# Designing a minibinder for metallo-beta-lactamase domain-containing protein 1

The target is an arthropod metallo-beta-lactamase domain-containing protein 1, or possibly one domain of it.

Target sequence: MSYQVQVLHEGYSRLIEDVFEANCTCTLITGPNNIIVDTMTPWDGNYILKKLEETGLTPDKINFVISTHGHSDHVGNNNLFLSARHIVGRCISYRNTYFDEPFSRGDEYVVDDDLRVLATPGHTLACVSVIVRTADGVVAIAGDLFEKYEDVYNEYVWLGAGSENPDLQRQSRARVIQLADYIIPGHGPRFKVTKEMKDTFKHIPNLPNTP

Starting binder, a helical design of 69 residues: GEPSEHASPRLRQGVETLLAEAQRLADAGDFDNLEQLLRFIQENPGYIRAMTDEERRRFEAFREQVARR

Folding the sequences together gives this model.
């Protein structure tokens, strides 16, 4: 049985006058392991439980909870998944045990042949992305490495959302574009990685919003 | 103007990131891309309202640099 990837909540973000409104994409991976990636805000617990129930899963069946980074709208309900190993950015734990993590050595966290977690710093220095092989191609669940499809060619969108290191973020974005057939961004719908995108990010330096 | 006393941390981080990038572009002499960045900020005035007085002076200085070329 291969992995399947299902978006439980499609993220969004928008600046409305002087108010920034946002919530993250919450993604469920099912197969040899059941994994939730990014658990929204503290106000969204019942929503997540309802969506999970619709898939036939209970929280105790989740093997991993992965937070792409530690911002509040990505970790809000990690507490629902007490049987899972938790990966929050580059921090790997179960209950009050903290495990050695591979990212500081330049390595990936390998779950199996079809699923791994890799460091993709930039938005925060501790950001990670989940790379999963499915029957339909490789899906990268990238968190705020990509805010939304719009920021692929308009980097002011992700710069305006904040970046701890824009040059590292450009490098991480290019790497993920080369690896993936689909990207699930932090605050927008899944999008397909086209040959044109792969070509653009192979030969173009980190340029903002180039038409 | 005075910065909004309630500007969110995310909005504040966005302002800081955009102005740091503006400085990088200006230092590189990349005034075409600097102009595009400044236009993005103007089209999203919540960023301007979240600026400190010093940041607003920097923003206007960048606009003058682009206009002089």
């Amino acid at each position: 049985m291969s992995y399947q990837v299902q978006v439980l909540h499609e993220g969004y973000s928008r600046l409305i006058e002087d108010v920034f409104e946002a919530n993250c994409t919450c993604t469920l991976i099912t197969g040899p392991n059941n994994i939730i990636v990014d658990t929204m805000t503290p106000w969204d617990g019942n929503y997540i439980l309802k969506k999970l129930e619709e898939t036939g899963l209970t929280p105790d069946k989740i093997n991993f909870v992965i937070s792409t980074h530690g911002h509040s709208d990505h970790v809000g309900n990690n507490n629902l998944f007490l049987s899972a190993r938790h990966i929050v950015g580059r921090c790997i734990s179960y209950r009050n045990t903290y495990f050695d993590e591979p990212f500081s050595r330049g390595d990936e966290y390998v779950v199996d042949d079809d699923l791994r977690v890799l460091a993709t710093p930039g938005h925060t220095l501790a950001c990670v992305s989940v790379i999963v092989r499915t029957a339909d191609g490789v899906v990268a669940i990238a968190g705020d490495l990509f805010e939304k499809y719009e920021d692929v060619y308009n980097e002011y969108v992700w710069l305006g959302a904040g970046s701890e290191n824009p040059d590292l973020q450009r490098q991480s974005r290019a790497r993920v574009i080369q690896l993936a057939d689909y990207i699930i961004p932090g605050h927008g719908p899944r999008f397909k990685v086209t040959k044109e995108m792969k070509d653009t990010f192979k030969h173009i330096p980190n340029l903002p919003n180039t038409p | 103007g005075e910065p909004s006393e309630h500007a969110s941390p995310r909005l504040r981080q966005g302002v800081e990131t955009l102005l740091a990038e503006a400085q990088r572009l200006a230092d590189a002499g990349d005034f075409d891309n600097l102009e595009q960045l400044l236009r993005f900020i103007q089209e999203n005035p919540g960023y301007i309202r979240a600026m400190t007085d010093e940041e607003r002076r920097r923003f206007e200085a960048f606009r003058e640099q682009v206009a002089r070329r």

The site has two main parts. In one, the target's strand residues L15, V19 and F20 flank an acidic loop holding E17 and D18. In the other, a largely helical stretch runs from N154 to S163, with R170 nearby.

Every structure and every effect on binding here is computed from a model's assessment of the interface, and none is measured. Each round changes the parent sequence, meaning the best binder so far.

## Round 1: L11A

Problem: Is the L11A variant likely to gain or lose affinity for the target?

Solution: It is predicted to gain affinity. In binder helix 1, leucine rests against target L15, whereas alanine meets F20. The preceding binder loop also engages: A7 contacts target D18, and S8 hydrogen-bonds to the backbone of target D18 and F20. The smaller side chain probably lets this loop settle against the target. L11A joins the parent sequence.

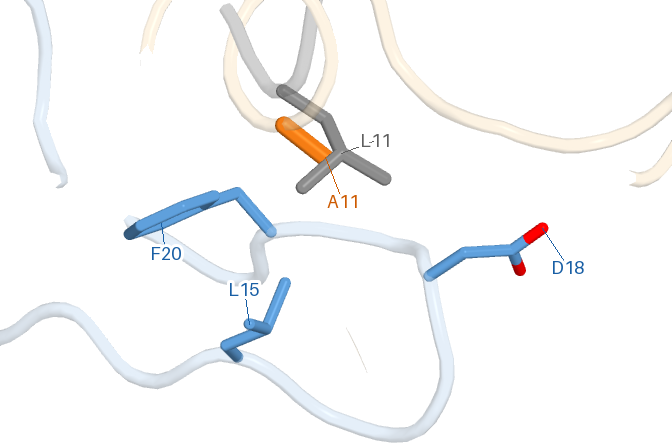
L11A beside target L15, D18 and F20, with the old side chain gray, the new one orange and target residues blue. Throughout, dashed lines are the polar contacts of just the one model drawn; the text follows the consensus of the predictions, so the two can differ.

## Round 2: G46F

Problem: Does G46F do anything to predicted binding?

Solution: Yes, it weakens it in the model. G46, in binder helix 3, only grazes the target, while phenylalanine lies against target L15, D18, V19 and F20. Binder R49 gains a hydrogen bond to the target's E17 backbone, but the new contacts of binder A7 and S8 disappear. The ring seems to displace that loop, and the change is dropped.

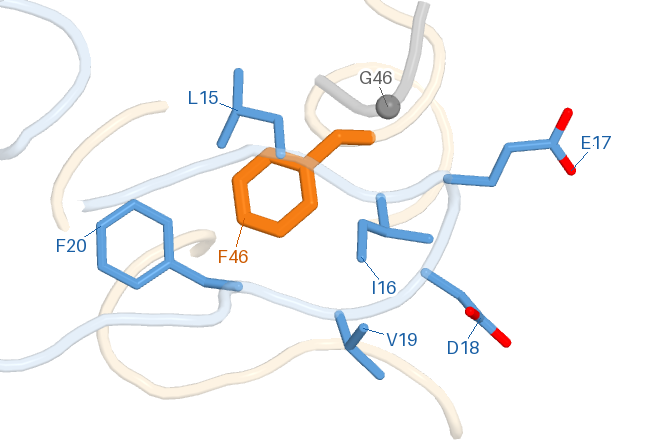
G46F with target residues L15 through F20.

## Round 3: L18M + N33Q

Problem: Give a verdict on L18M + N33Q: is modelled binding tighter, looser or the same?

Solution: About the same. In helix 1, methionine keeps leucine's contacts with target L159 and G160 but loses Y156. In helix 2, position 33 gives up its backbone hydrogen bond to target Y156. Binder E21 also no longer sits near the like-charged target E155, which may offset these losses. The parent sequence stands.

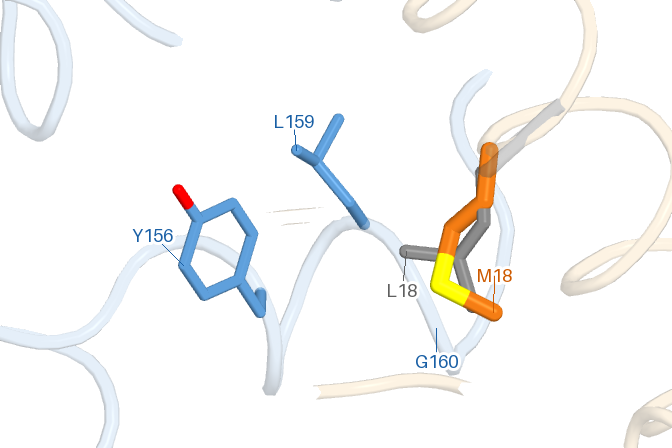
L18M with target Y156, L159 and G160.

## Round 4: G46Y

Problem: Is G46Y expected to compromise binding?

Solution: Yes, predicted binding is compromised. Tyrosine reaches the same target residues as phenylalanine and adds a backbone hydrogen bond with target E17, while binder N44 meets target L15. Yet binder A7 and S8 again lose their hold on target D18 and F20. Both rings apparently cost more than they contribute, so glycine stays.

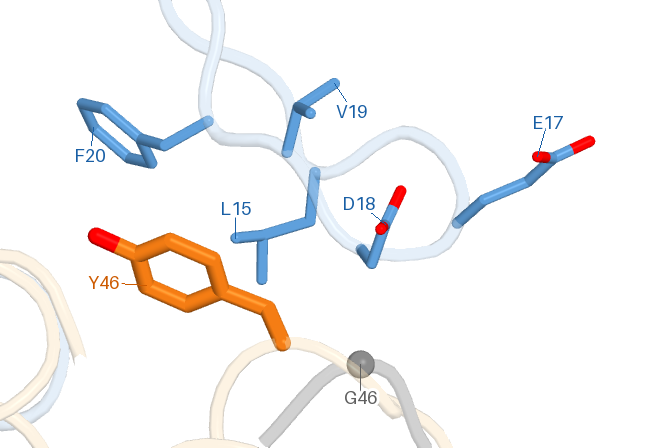
G46Y with target L15, E17, D18, V19 and F20.

## Round 5: A11W + A50K

Problem: Is the A11W + A50K variant predicted to be the better binder?

Solution: No, it is predicted to be worse. Tryptophan spans target L15 and F20, and lysine, in helix 3, goes beyond alanine's faint contact to hydrogen-bond with the target's D18 backbone. Binder R10 gains salt bridges to target D144 and E147. However, the A7 and S8 contacts vanish once more. Bulk at position 11 is a plausible cause, though lysine may share the blame. Neither change is kept.

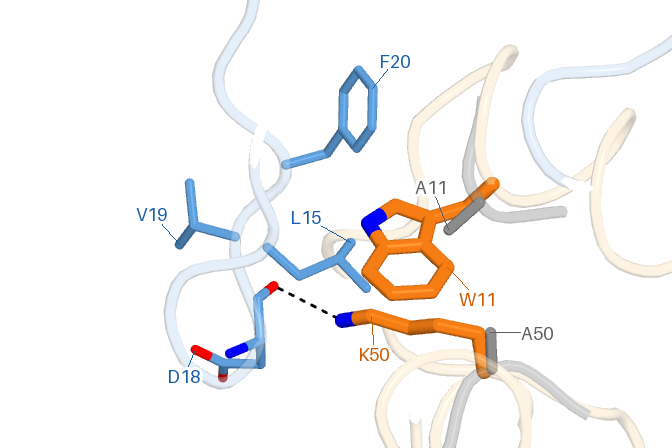
A11W + A50K with target L15, D18, V19 and F20.

## Round 6: G14V

Problem: Assess whether G14V is likely to raise or lower affinity.

Solution: Predicted affinity falls sharply. G14, in binder helix 1, skims target L159, G160 and G162, and with valine the model cannot place the binder reliably. A helix passing so close to the target's backbone probably has no room for a branched side chain. Glycine is retained.

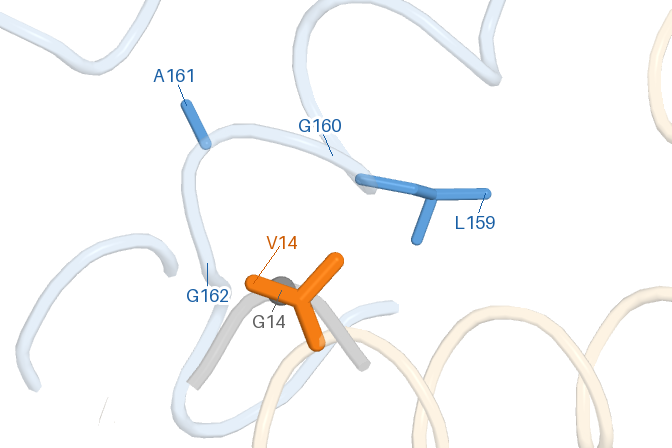
G14V with target L159, G160, A161 and G162.

## Round 7: T17N + A61S

Problem: Does T17N + A61S have any effect on computed binding?

Solution: Yes, it strengthens predicted binding. In helix 1, asparagine does what threonine does, lying against target L159 and hydrogen-bonding to the S163 backbone. Position 61, in helix 4, has no lasting target contact either way. A few interactions even go, including binder R10's salt bridge to target D73 and binder S8's bond to target F20. The contacts do not explain the gain, and neither change can be credited alone. Both enter the parent sequence.

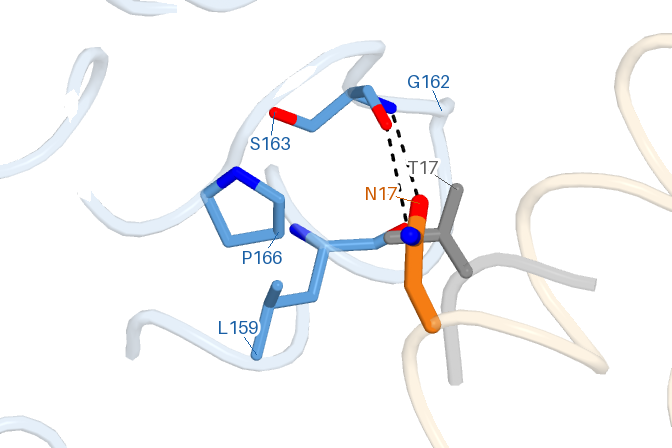
T17N with target L159, G162, S163 and P166.

## Round 8: L18S + Q36G

Problem: Should L18S + Q36G make binding tighter, looser or no different?

Solution: Much looser, by prediction, with no dependable bound arrangement. In the parent sequence, L18 sits against target Y156 and G160, while Q36, in helix 2, only brushes Y156. Serine removes a hydrophobic contact and glycine can destabilize a helix, so either could contribute. Both are discarded.

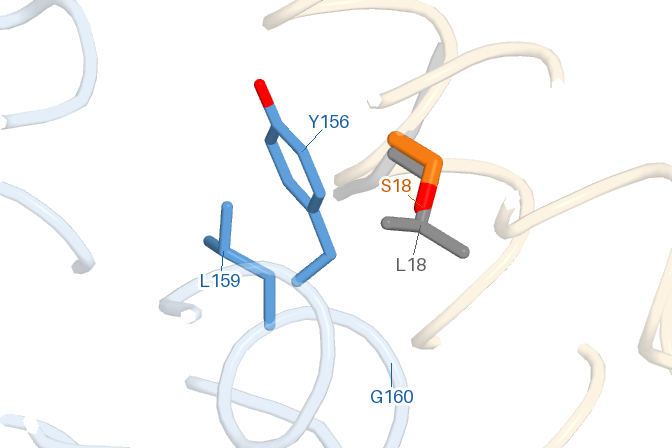
L18S overlaid on the parent's pose, with target Y156, L159 and G160.

## Round 9: G14H + G46H

Problem: Say whether G14H + G46H compromises predicted binding.

Solution: It does, severely, and the modelled complex becomes uncertain. Binder G14 lies by target G160 and G162, and binder G46 by target L15 and the acidic loop. Each has already fared badly with a larger residue, so the histidine rings probably crowd one or both places. The glycines remain.

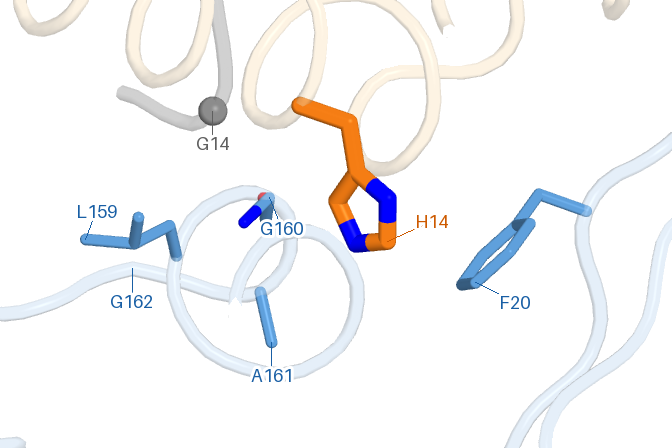
G14H with target F20 and L159 through G162.

## Round 10: F40L

Problem: Does the model favor F40L over the parent sequence?

Solution: No, it predicts weaker binding. Leucine, in helix 2, touches target Y156 and V157 just as phenylalanine does, and binder L25 also reaches Y156. The contacts alone do not account for the loss, though a broad aromatic ring may cover this hydrophobic patch better. F40 stays.

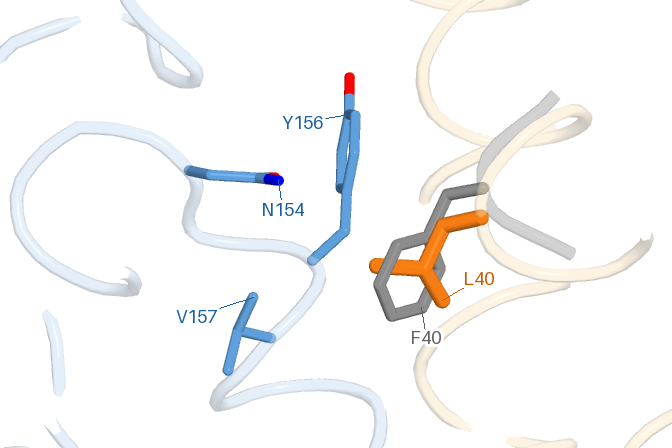
F40L with target N154, Y156 and V157.

## Round 11: N17Y

Problem: Is N17Y likely to gain or lose affinity?

Solution: It is likely to lose a great deal. Binder N17 fits against target L159 and hydrogen-bonds to the S163 backbone, but tyrosine yields no trustworthy placement. Since threonine also makes that bond, the position seems to suit a short polar side chain. The change is rejected.

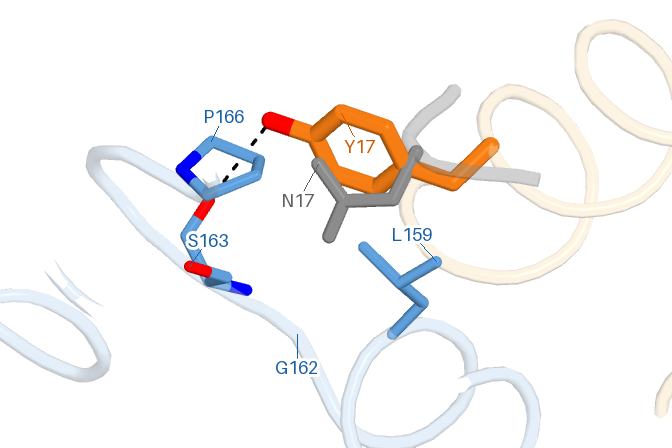
N17Y with target L159, G162, S163 and P166.

## Round 12: Q13S

Problem: Does Q13S alter modelled binding at all?

Solution: Not really; it is predicted to be neutral. Glutamine, in helix 1, leans on target G162, while the shorter serine only grazes L159, G162 and S163. The glutamine contact apparently adds little. The parent sequence is unchanged.

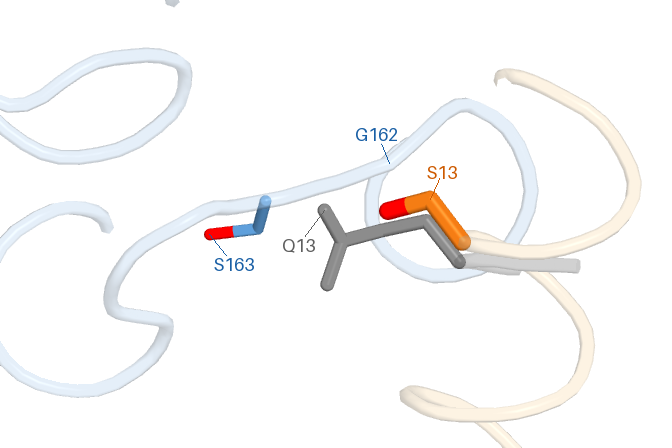
Q13S with target G162 and S163.

## Round 13: R10E + Q36N

Problem: What is the verdict on R10E + Q36N: tighter, looser or the same?

Solution: Predicted binding is about the same. Arginine, in helix 1, contacts target F20 and A161 and hydrogen-bonds to H71, whereas glutamate keeps only F20. Position 36 stays on the fringe of target Y156. Tolerance of this charge reversal suggests that a positive charge at position 10 is dispensable. Neither change is adopted.

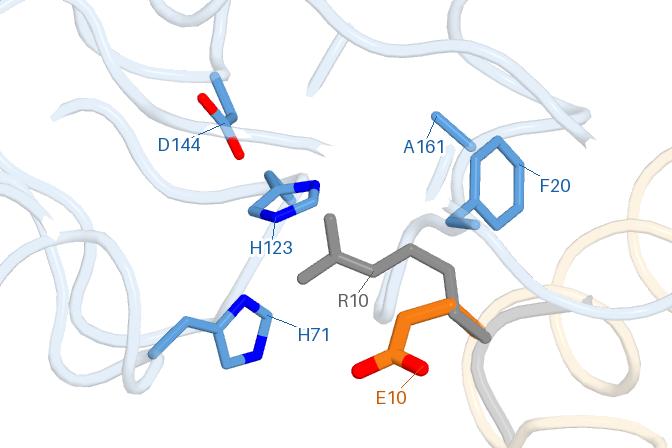
R10E with target F20, H71, H123, D144 and A161.

## Round 14: L18Q + G46N

Problem: Does L18Q + G46N put binding at risk?

Solution: Yes, predicted binding is badly compromised, and the model finds no convincing way to seat the binder. Glutamine puts a polar amide where leucine meets target Y156 and G160, and asparagine adds bulk near the target's acidic loop. Either could be responsible, and both are dropped.

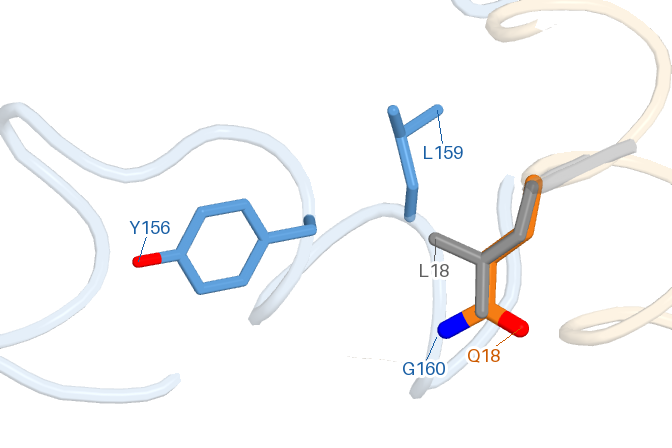
L18Q with target Y156, L159 and G160.

## Round 15: L18V + R49E

Problem: Is L18V + R49E predicted to make a better binder?

Solution: No, a far worse one is predicted. The shorter valine contacts target L159 instead of Y156 and G160. In helix 3, arginine lies against target E17 and D18, so glutamate brings a negative charge up to these acids. Repulsion and poorer hydrophobic coverage are both plausible causes. The parent sequence stands.

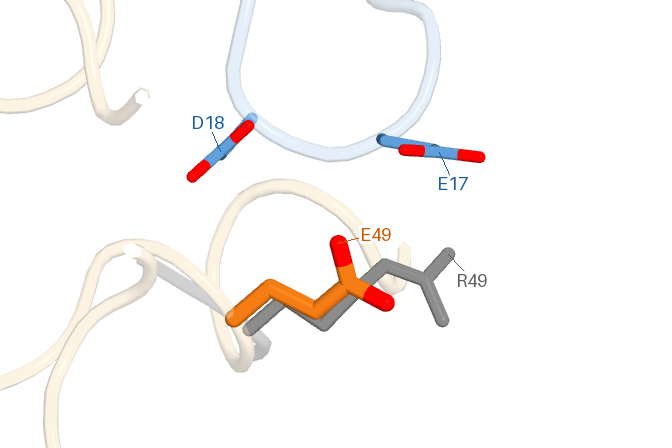
R49E with target E17 and D18.

## Round 16: A11D + R49V

Problem: Assess whether A11D + R49V is likely to gain or lose affinity.

Solution: A large loss is predicted. Position 11 no longer holds target F20, position 49 lets go of target E17 and D18, and binder A7 and S8 lose their contacts with target D18 and V19. Aspartate is probably a poor neighbor for an aromatic ring, and valine lacks arginine's reach and charge, though their effects cannot be separated. Neither is kept.

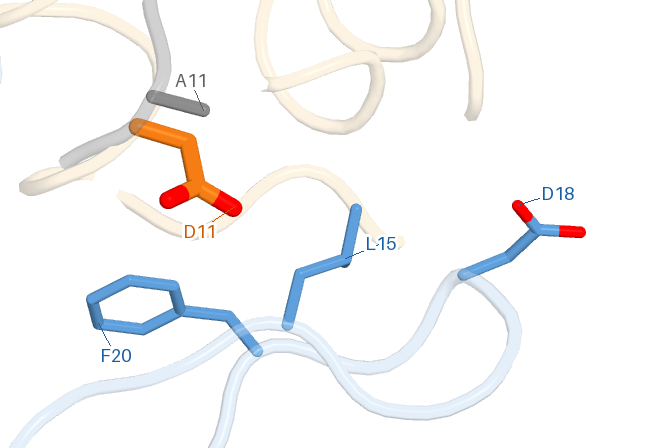
A11D with target L15, D18 and F20.

## Round 17: R10M + L37G

Problem: Does R10M + L37G do anything to predicted binding?

Solution: Very little; the predicted effect is neutral. Methionine keeps the contact with target F20 but gives up A161 and H71. Glycine, in helix 2, loses most of leucine's contact with target Y156, while binder L18 regains target L159, perhaps compensating. The parent sequence carries on unchanged.

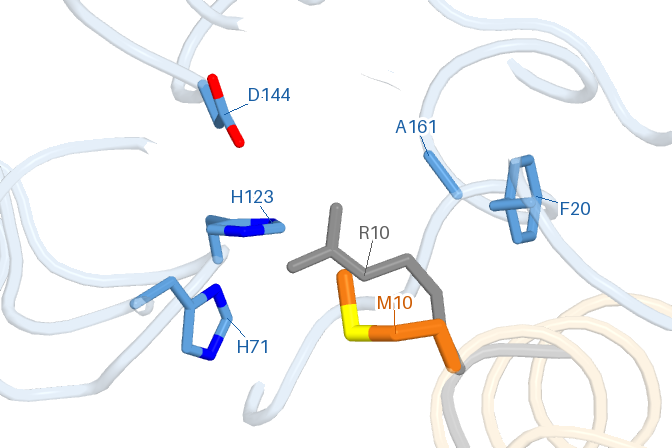
R10M with target F20, H71, H123, D144 and A161.

## Round 18: G14S + N17Q

Problem: Give a verdict on G14S + N17Q: is modelled binding tighter, looser or the same?

Solution: Far looser, with no reliable predicted complex. Serine adds a side chain where glycine skims target G160 and G162, and glutamine lengthens the residue that bonds to the target's S163 backbone. Even these modest additions may overfill a close fit, though neither is tested alone. Both are rejected.

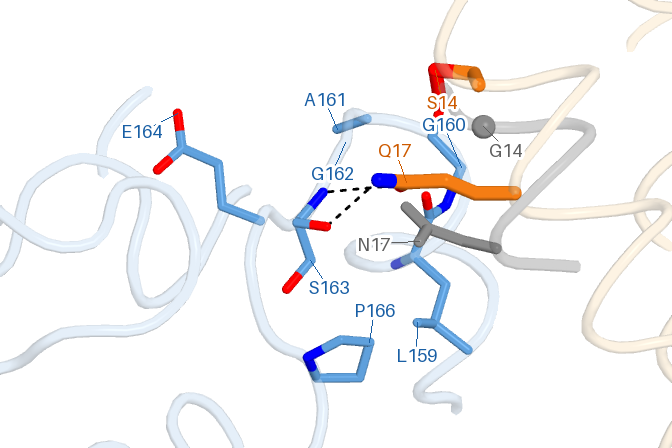
G14S + N17Q with target L159 through E164 and P166.

## The final design

The best design carries L11A + T17N + A61S. It is predicted to bind far better than the starting binder, and its interface is modelled with confidence.

Final sequence: GEPSEHASPRARQGVENLLAEAQRLADAGDFDNLEQLLRFIQENPGYIRAMTDEERRRFESFREQVARR

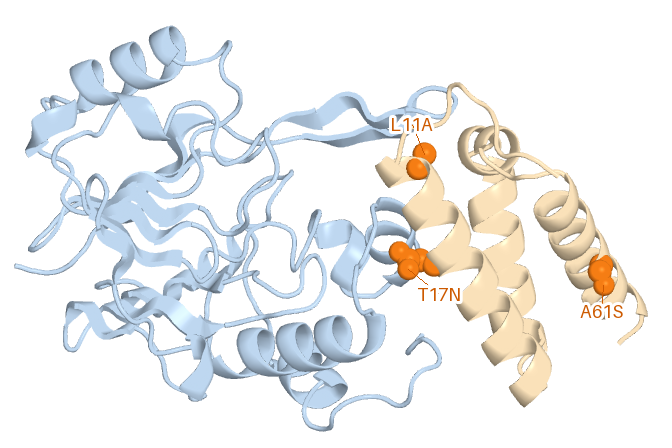
The whole final complex, with the target pale blue, the binder pale orange and side chains that differ from the start as orange spheres.

## What this target wants from a binder

Along the target's L159 to S163 stretch, the predictions favor a closely fitting helix, with glycine at binder position 14 and a short polar residue at 17, such as asparagine, bonding to the S163 backbone. Target Y156 and V157 suit hydrophobic partners: leucine or methionine at binder position 18, and phenylalanine over leucine at 40.

At the target's strand and acidic loop, the predictions favor alanine at binder position 11 and glycine at 46, apparently leaving room for binder A7 and S8 to meet target D18. Arginine at 49 complements target E17 and D18, although it is only ever changed alongside another residue.

Binder positions 10, 13, 33, 36 and 37 tolerate at least some substitution. Binder Y47, against target L15, F20 and G160, and binder E21, salt-bridged to target R170, also form part of the interface but remain untested.

The predictions argue against bulk at binder positions 11, 14, 17 and 46, even where it adds contacts. Paired changes also caution against polar residues at 18 and negative charge at 11 or 49.